# Minibinder design review: archaeal NusA

The target was the probable transcription termination protein NusA from Archaea.

Target sequence: MPDIRLTEEEIRYATLFESITGVTPIDVVIDPEYSRIIYVVQKNQAAIAVGRGGSNVKMLRQIVGKDVEIVESGDSPEELIKNSLYPAKVIMVKVTKAPSGAKVAITTVAPEDKGVAIGKNGRNIARAKLLARRYYDIEKIILA

Starting binder sequence: SRRAFRRMLRRITRIVTRIYLHRVRRELRIMVAAGGTPGARRRFARDARRILRDFRELMRSGVLEKQARDFLA

Modelled complex:
Amino acid sequence: MPDIRLTEEEIRYATLFESITGVTPIDVVIDPEYSRIIYVVQKNQAAIAVGRGGSNVKMLRQIVGKDVEIVESGDSPEELIKNSLYPAKVIMVKVTKAPSGAKVAITTVAPEDKGVAIGKNGRNIARAKLLARRYYDIEKIILA
Amino acid sequence: SRRAFRRMLRRITRIVTRIYLHRVRRELRIMVAAGGTPGARRRFARDARRILRDFRELMRSGVLEKQARDFLA
């Protein structure tokens, strides 16, 4: 499922991110429903991008006027979904097909982390759904 | 200045290029995950060509140059 052409706004946000963090993003996702920009970075680059004490993210939020979230890319749908649900502790992700042919990810989180996995107003699970659909064409995530 | 503009344009170009390369790599991963069937290979070929066409059109459009100027203003 191909993405729409990069917009001028996405380019501006990506450029700003790289300027502040020193990390080149591999994708920029504008999520108006939750008033946030989700930056996808290569594995092992999220801490660098966040900066000491979250200093980079604080500066980005001030400049863009929206929430800023950073998610590490994964080499598999399972890894991406785990990273997208951070900071919830994900025990297992299993990707399967429904009878319709649609891909579904069955995701088990630590019981004490179910609230964190969902997030305020569903914002954290919505992030995982958005990225799983974007990168792996997964229609649904079921928290077990 | 001209040097600052060229540096900013190179930075923006690198960032955009990396994002588009990642999009092609994502389509390749999708094709492999689908088992590399003839249908999955055809979808990959179609979608990768579209991504690369969009990239080339963006590079020719002058948008990155405008972005570089705006960022420095």
């Amino acid at each position: 499922m191909p993405d729409i052409r990069l917009t001028e706004e996405e380019i501006r946000y990506a450029t700003l991110f790289e300027s502040i963090t020193g990390v080149t993003p591999i994708d920029v996702v504008i999520d108006p429903e939750y008033s946030r920009i989700i930056y996808v970075v290569q594995k092992n680059q999220a801490a660098i991008a966040v900066g000491r004490g979250g200093s980079n993210v604080k500066m980005l939020r001030q400049i863009v006027g929206k929430d800023v979230e950073i998610v590490e890319s994964g080499d598999s749908p399972e890894e991406l979904i785990k990273n997208s649900l951070y900071p919830a502790k994900v025990i297992m992700v299993k990707v399967t097909k429904a009878p319709s042919g649609a891909k579904v990810a069955i995701t088990t989180v630590a019981p004490e982390d179910k609230g964190v996995a969902i997030g305020k107003n569903g914002r954290n699970i919505a992030r995982a759904k958005l990225l799983a659909r974007r990168y792996y064409d997964i229609e649904k995530i079921i928290l077990a | 200045s001209r040097r600052a503009f060229r540096r900013m344009l190179r930075r923006i170009t690198r960032i955009v290029t990396r994002i588009y390369l990642h999009r092609v790599r994502r389509e390749l991963r999708i094709m492999v995950a689908a088992g590399g069937t003839p249908g999955a290979r055809r979808r990959f070929a179609r979608d990768a060509r579209r991504i690369l066409r969009d990239f080339r059109e963006l590079m020719r459009s002058g948008v990155l140059e405008k972005q570089a100027r705006d960022f420095l203003a």

Nothing was measured in the lab: every structure and every outcome below came from computational prediction.

## The central helix and its flanking contacts

The first design changed the binder's isoleucine 15 to tyrosine and tyrosine 20 to isoleucine, and was predicted to bind far more loosely than the starting sequence. Both positions lay on helix 1, where Ile15 had rested against the target's Ala14, Thr15 and Glu18, and Tyr20 had hydrogen-bonded to the backbone of its Leu6. The variant could not be placed reliably on the target, leaving the cause unresolved.

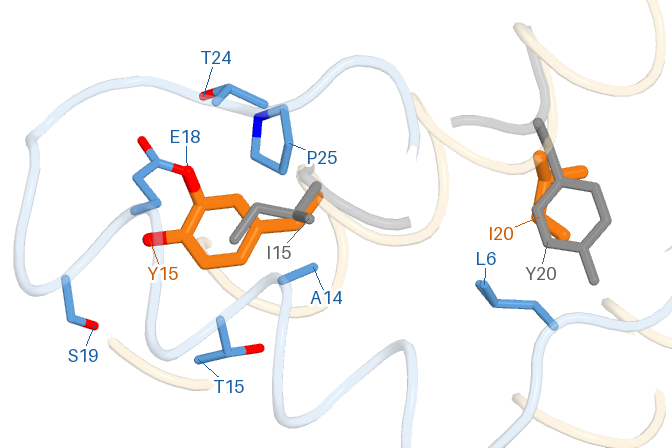
Isoleucine 15 to tyrosine and tyrosine 20 to isoleucine near target Leu6, Ala14, Thr15 and Glu18, with old side chains gray, new ones orange and target residues blue. Throughout, dashed lines are the polar contacts of just the one model drawn; the text counts only contacts that most of the models share.

With aspartate 54 to glutamate and phenylalanine 71 to leucine, the binder was predicted to bind less avidly. On helix 3, the smaller Leu71 kept the target's Thr15 but no longer reached its Leu16. On helix 2, Glu54 met target Ile4, while binder Glu57 lost its salt bridge to target Arg5.

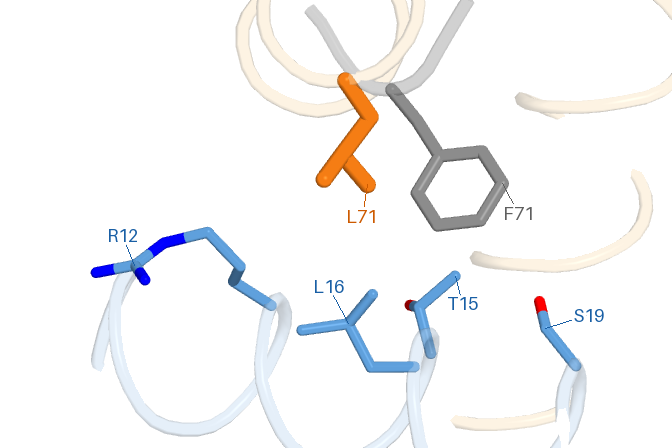
Phenylalanine 71 to leucine beside target Thr15 and Leu16.

Isoleucine 30 to valine with arginine 50 to serine was binding-neutral in the prediction. The original side chains had only grazed the target's Tyr135 and Pro2, respectively, so shortening them probably cost little. Binder Glu57 again lost its salt bridge, suggesting that it was dispensable.

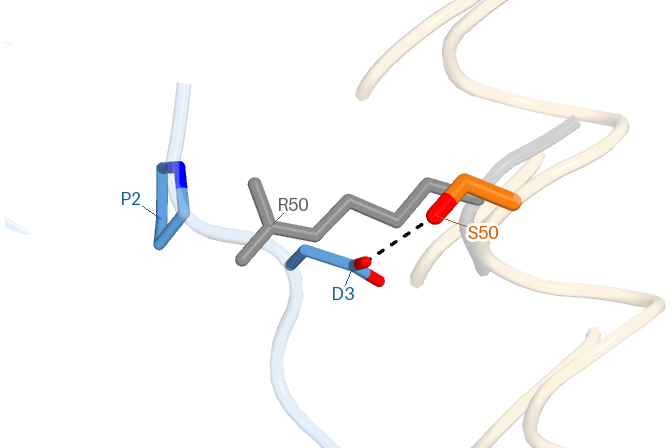
Arginine 50 to serine near target Pro2 and Asp3.

Combining arginine 11 to phenylalanine, valine 16 to isoleucine, serine 61 to glycine and glutamine 67 to alanine was computed to be unfavorable for binding. Phe11 lay against the target but could not reproduce arginine's salt bridge to target Glu18 or hydrogen bond to Ser19. Ala67 gave up a hydrogen bond to the backbone of target Glu8 and most of its contact with Ile11. Either loss could have mattered.

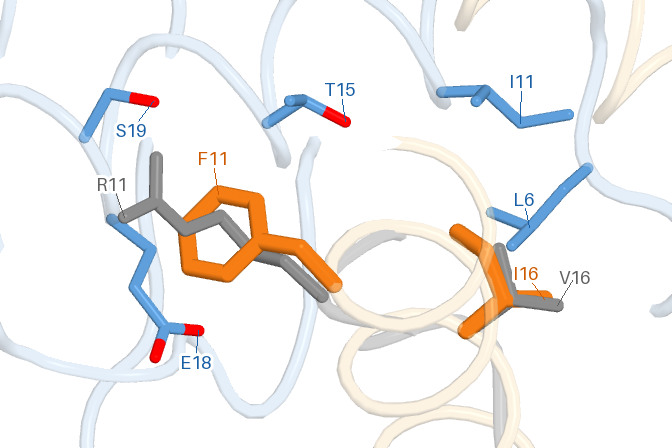
Arginine 11 to phenylalanine and valine 16 to isoleucine among target Leu6, Ile11, Glu18 and Ser19.

Valine 16 to leucine with arginine 26 to glutamate was a predicted step backward. Val16 had touched both Leu6 and Ile11 of the target, whereas leucine touched only Ile11. Glu26 removed a like-charge pairing with target Arg134, but also the hydrogen bond to that residue's backbone.

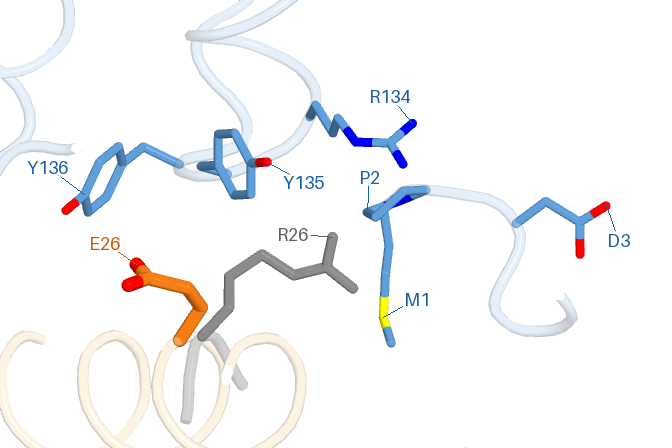
Arginine 26 to glutamate near target Asp3, Arg134 and Tyr135.

Our calculations indicated that arginine 29 to histidine with valine 63 to tyrosine disfavored complex formation. His29 traded a glancing contact with target Tyr136 for one with Asp75, and Tyr63 lay against target Glu8 as valine had. These contacts did not explain the decline.

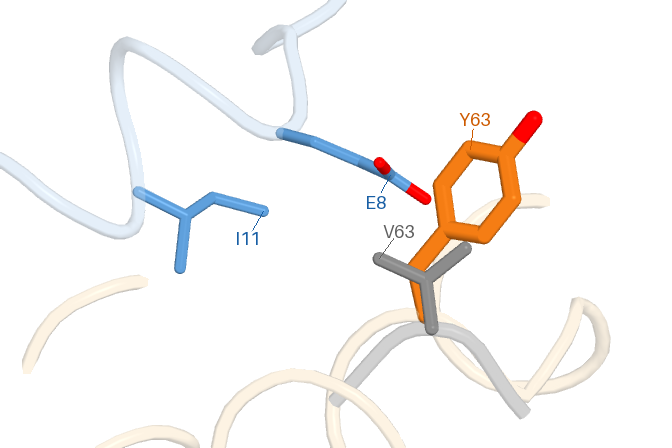
Valine 63 to tyrosine beside target Glu8 and Ile11.

## Around the target's N-terminal segment and first helix

Aspartate 54 to asparagine with glutamine 67 to isoleucine gave a binder predicted to be tighter, and this design became the parent sequence. Ile67 exchanged a backbone hydrogen bond for packing across the target's Glu8, Ile11 and Arg12, plausibly a good use of a branched hydrophobic side chain. Asn54 settled against target Ile4, and binder Asp70 gained a salt bridge to target Arg12. The two substitutions' contributions could not be separated.

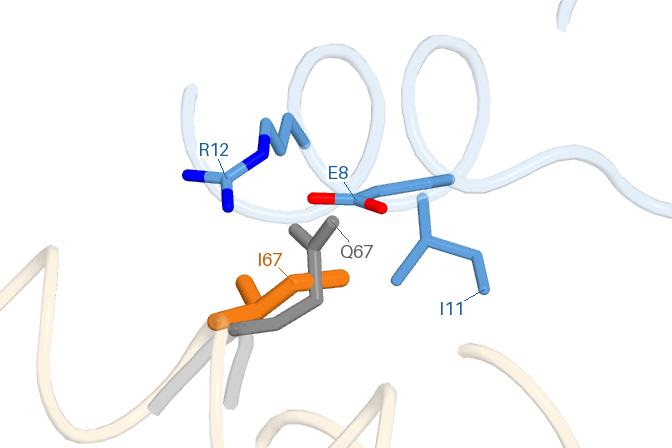
Glutamine 67 to isoleucine against target Glu8, Ile11 and Arg12.

The variant with histidine 22 to glycine and leucine 58 to tryptophan was expected to bind less avidly than the new parent. Trp58 spread over the target from Leu6 to Ile11, but Gly22 lost target Ile26, as did the binder's Arg18 and Ile19. Glycine may also have loosened helix 1.

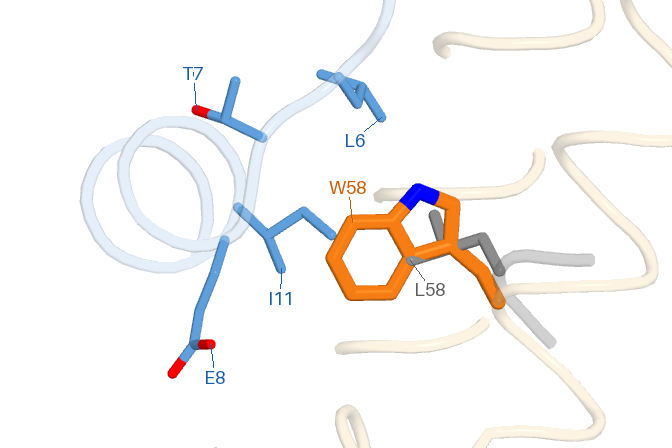
Leucine 58 to tryptophan beside target Leu6, Thr7, Glu8 and Ile11.

For this binder, tyrosine 20 to arginine with glutamate 27 to leucine made no clear difference to predicted binding, and the parent was kept. Neither new side chain held a stable contact. Binder Asn54 took over the hydrogen bond to the backbone of target Leu6, perhaps compensating for the tyrosine.

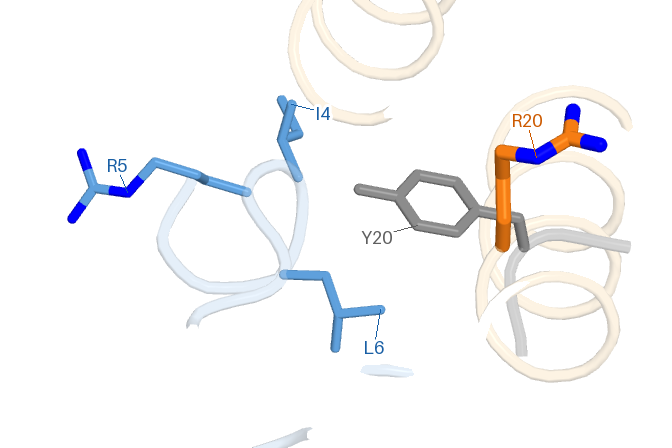
Tyrosine 20 to arginine near target Ile4, Arg5 and Leu6.

Arginine 11 to lysine with lysine 66 to arginine was computed to be neutral for binding. Both substitutions conserved positive charge. Lys11 retained the salt bridge to target Glu18 and the hydrogen bond to Ser19, while Arg66 still paired with target Glu8.

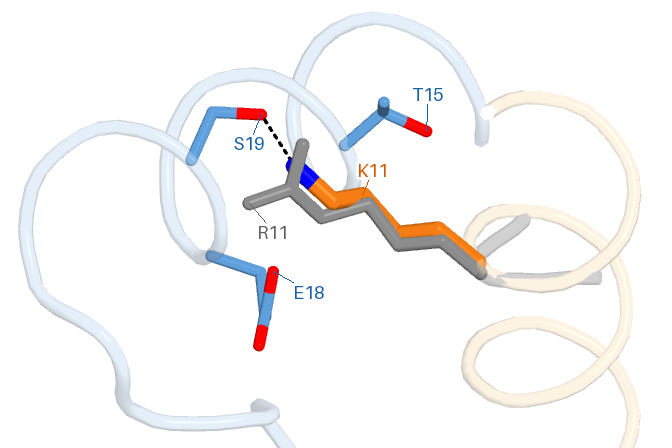
Arginine 11 to lysine beside target Glu18 and Ser19.

In terms of predicted binding, arginine 29 to alanine with asparagine 54 to isoleucine was neither a gain nor a loss. Arg29 had scarcely reached target Tyr136. Ile54 kept target Ile4 and added Arg5, suggesting that this position tolerated an uncharged side chain whether polar or not.

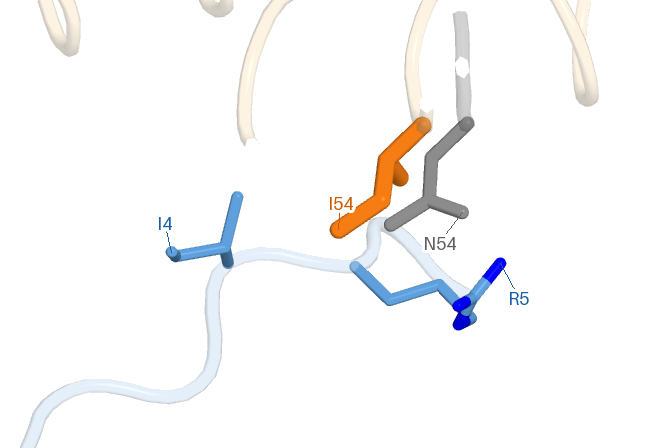
Asparagine 54 to isoleucine against target Ile4 and Arg5.

Our calculations indicated that valine 16 to isoleucine with leucine 58 to phenylalanine strongly disfavored complex formation. Ile16 still met the target's Leu6 and Ile11, and Phe58 still met Ile11, so the contacts offered no clear explanation. Enlarging two side chains that shared a target residue may have crowded the site.

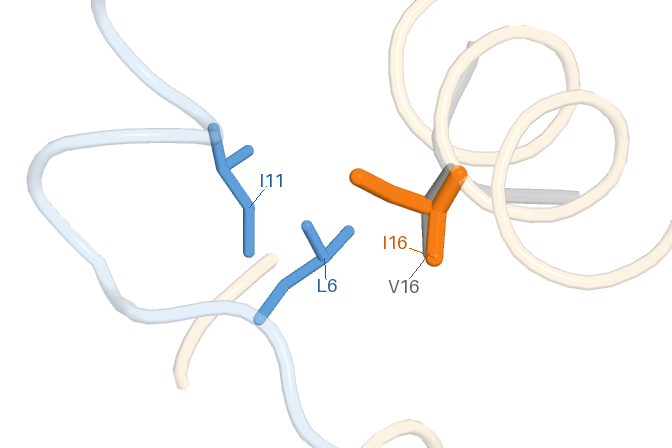
Valine 16 to isoleucine against target Leu6 and Ile11.

Tyrosine 20 to alanine with arginine 50 to alanine yielded a binder modelled as tighter, which became the parent sequence. Ala20 gave up target Leu6, and Ala50 only brushed target Ile4. The gains appeared elsewhere: binder His22 reached the target's Asp27 and Tyr135, and binder Arg23 formed a salt bridge with its Glu10. Removing bulk may have let helix 1 seat differently.

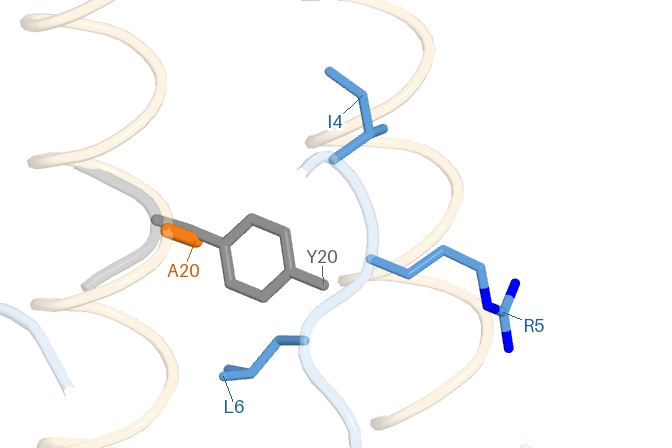
Tyrosine 20 to alanine near target Ile4, Arg5 and Leu6.

## Along helix 1, from target Glu18 to Tyr136

The variant carrying arginine 11 to isoleucine and glutamate 27 to proline was predicted to bind less avidly than this parent. Like phenylalanine before it, isoleucine at position 11 forfeited the polar bonds to the target's Glu18 and Ser19. Position 27 had no lasting target contact, but proline could have distorted the helix, and neighboring Arg26 lost its salt bridge to target Asp3.

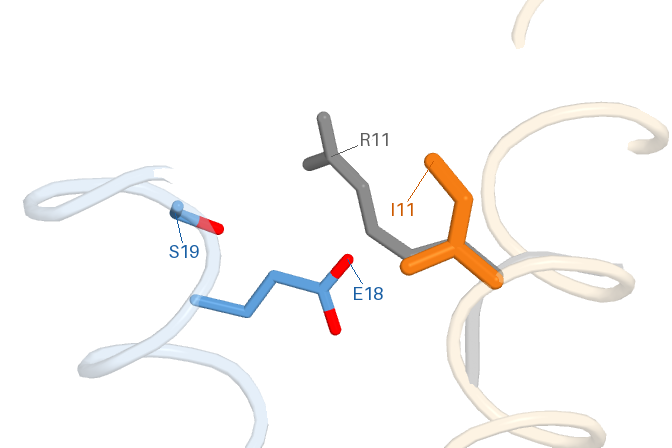
Arginine 11 to isoleucine near target Glu18 and Ser19.

Histidine 22 to leucine, arginine 26 to tyrosine, aspartate 47 to isoleucine and isoleucine 51 to methionine were together binding-neutral in the prediction, and were not carried forward. Leu22 kept target Ile26 but shifted toward Thr24 and Gln42. Tyr26 exchanged the salt bridge to target Asp3 for packing and a backbone hydrogen bond around Gly74. Both helix 2 positions stayed on target Ile4. The rearranged contacts apparently balanced out.

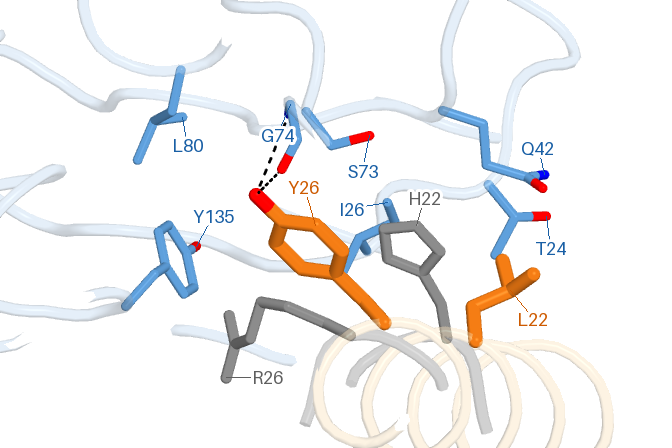
Arginine 26 to tyrosine and histidine 22 to leucine near target Ile26, Gln42, Gly74 and Tyr135, with the old binder laid onto the new pose.

Isoleucine 15 to serine with isoleucine 51 to tryptophan was computed to be unfavorable for binding. Small, polar Ser15 only skimmed the surface where isoleucine had packed against the target's Thr15 and Glu18, and binder Arg11 lost its salt bridge. Trp51 found no partner beyond target Ile4.

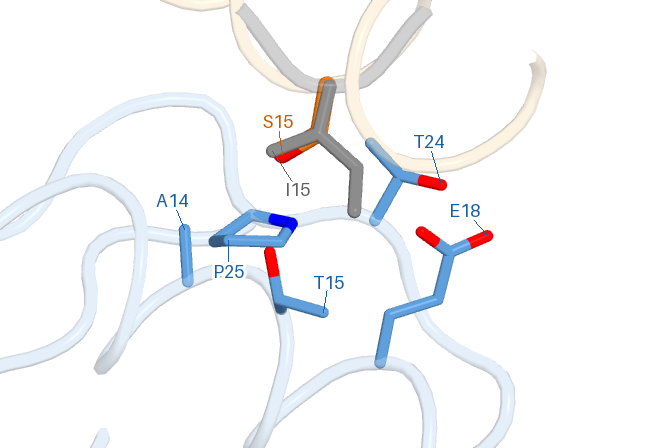
Isoleucine 15 to serine near target Ala14, Thr15 and Glu18.

Isoleucine 19 to leucine, glutamate 27 to alanine, isoleucine 30 to arginine and alanine 33 to phenylalanine made a predicted improvement and became the parent sequence. Leu19 extended from target Leu6 to Ile26 and Asp27. Arg30, where isoleucine had met only target Asp137, added a salt bridge to Asp3, a hydrogen bond to the Arg134 backbone and packing on Tyr135 and Tyr136. Phe33 reached a largely hydrophobic target patch of Pro77, Val95, Lys103, Tyr136 and Ile138, which alanine had hardly approached. Ala27 stayed off the target. The broader interface probably helped, though no single substitution could be credited.

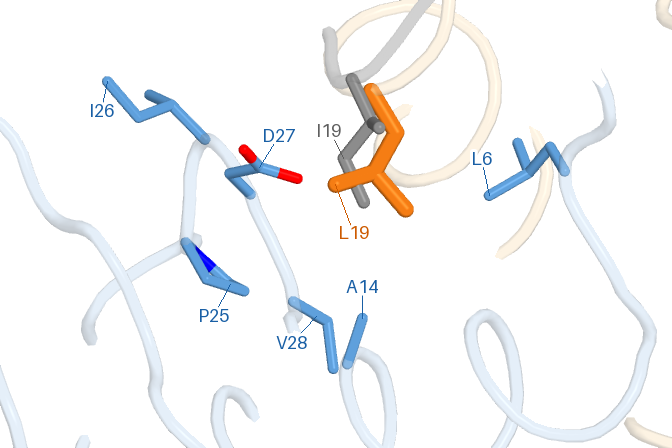
Isoleucine 19 to leucine among target Leu6, Ile26 and Asp27.

## The far end of helix 1 and the helix 2 face

With alanine 20 to tyrosine, arginine 29 to proline, alanine 34 to glutamate and asparagine 54 to aspartate, the binder was predicted to be far looser than its parent. Pro29 lost a hydrogen bond to the backbone of target Gly74 and may have bent the helix. Glu34 placed negative charge near target Asp137, and Tyr20 restored bulk against target Leu6. Asp54 gained a salt bridge to target Arg5 but lost asparagine's hydrogen bond to the Leu6 backbone.

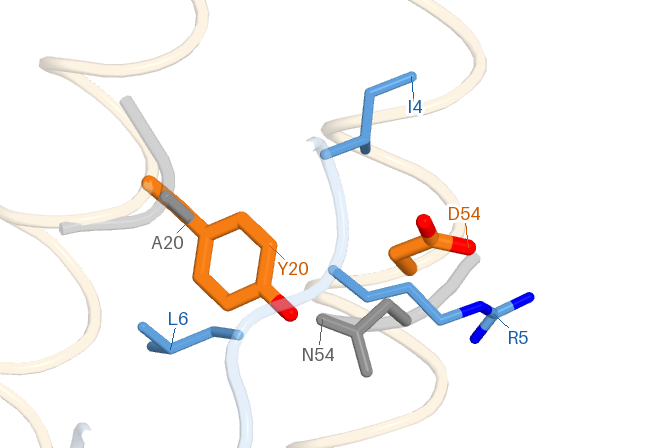
Asparagine 54 to aspartate and alanine 20 to tyrosine beside target Ile4, Arg5 and Leu6.

The design with arginine 29 to tyrosine, isoleucine 51 to tryptophan, leucine 58 to glutamate and leucine 64 to alanine was expected to bind much less avidly. Tyr29 lost the target's Gly74 and Tyr136, while Trp51 again met only Ile4. Glu58 and Ala64 both let go of target Ile11, and Glu58 kept little contact with Leu6. Stripping the cover from these hydrophobic residues was a plausible cause.

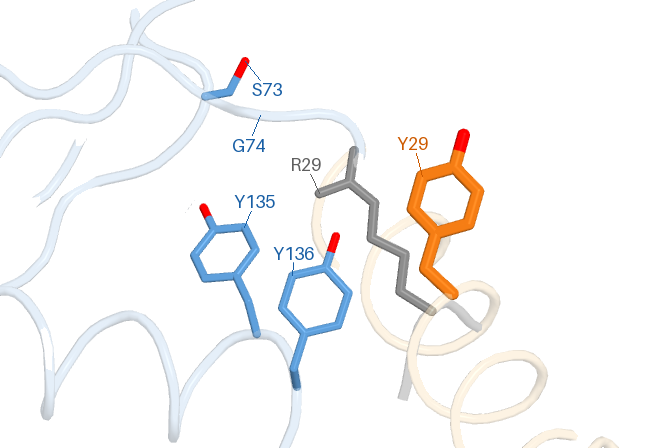
Arginine 29 to tyrosine near target Gly74 and Tyr136.

## What this target asks of a binder

The best design was the parent that introduced Phe33, with a confidently modelled interface and far better predicted binding than the starting sequence. It carried Leu19, Ala20, Ala27, Arg30, Phe33, Ala50, Asn54 and Ile67.

Final binder sequence: SRRAFRRMLRRITRIVTRLALHRVRRALRRMVFAGGTPGARRRFARDARAILRNFRELMRSGVLEKIARDFLA

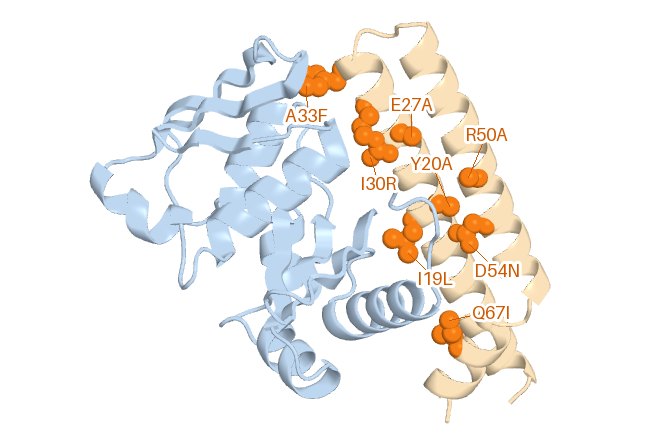
The final complex, with the target pale blue, the binder pale orange and side chains that differ from the start as orange spheres.

Substitutions always came in groups, so the preferences at individual positions are inferences. The predictions favored medium-sized aliphatic side chains over the target's Leu6, Ile11 and Thr15, supplied by binder Ile15, Val16, Leu19, Leu58, Leu64 and Ile67, with Phe71 reaching target Leu16. They also favored extending helix 1's contacts toward target Tyr136, with an aromatic ring at position 33.

Around that core, the favored designs kept arginine or lysine at position 11 for target Glu18, and arginines at 23, 26 and 30 for target Glu10, Asp27 and Asp3, although tyrosine was tolerated at 26. Position 22 appeared to need a side chain that reached target Ile26. Alanine suited positions 20 and 50, and uncharged residues suited 54.

The predictions argued against enlarging Val16, replacing Leu58 with an aromatic or charged residue, putting tyrosine or serine at 15, or using tryptophan at 51. They likewise disfavored designs with a hydrophobic residue at 11, an acidic residue near target Asp137, or proline or glycine within helix 1.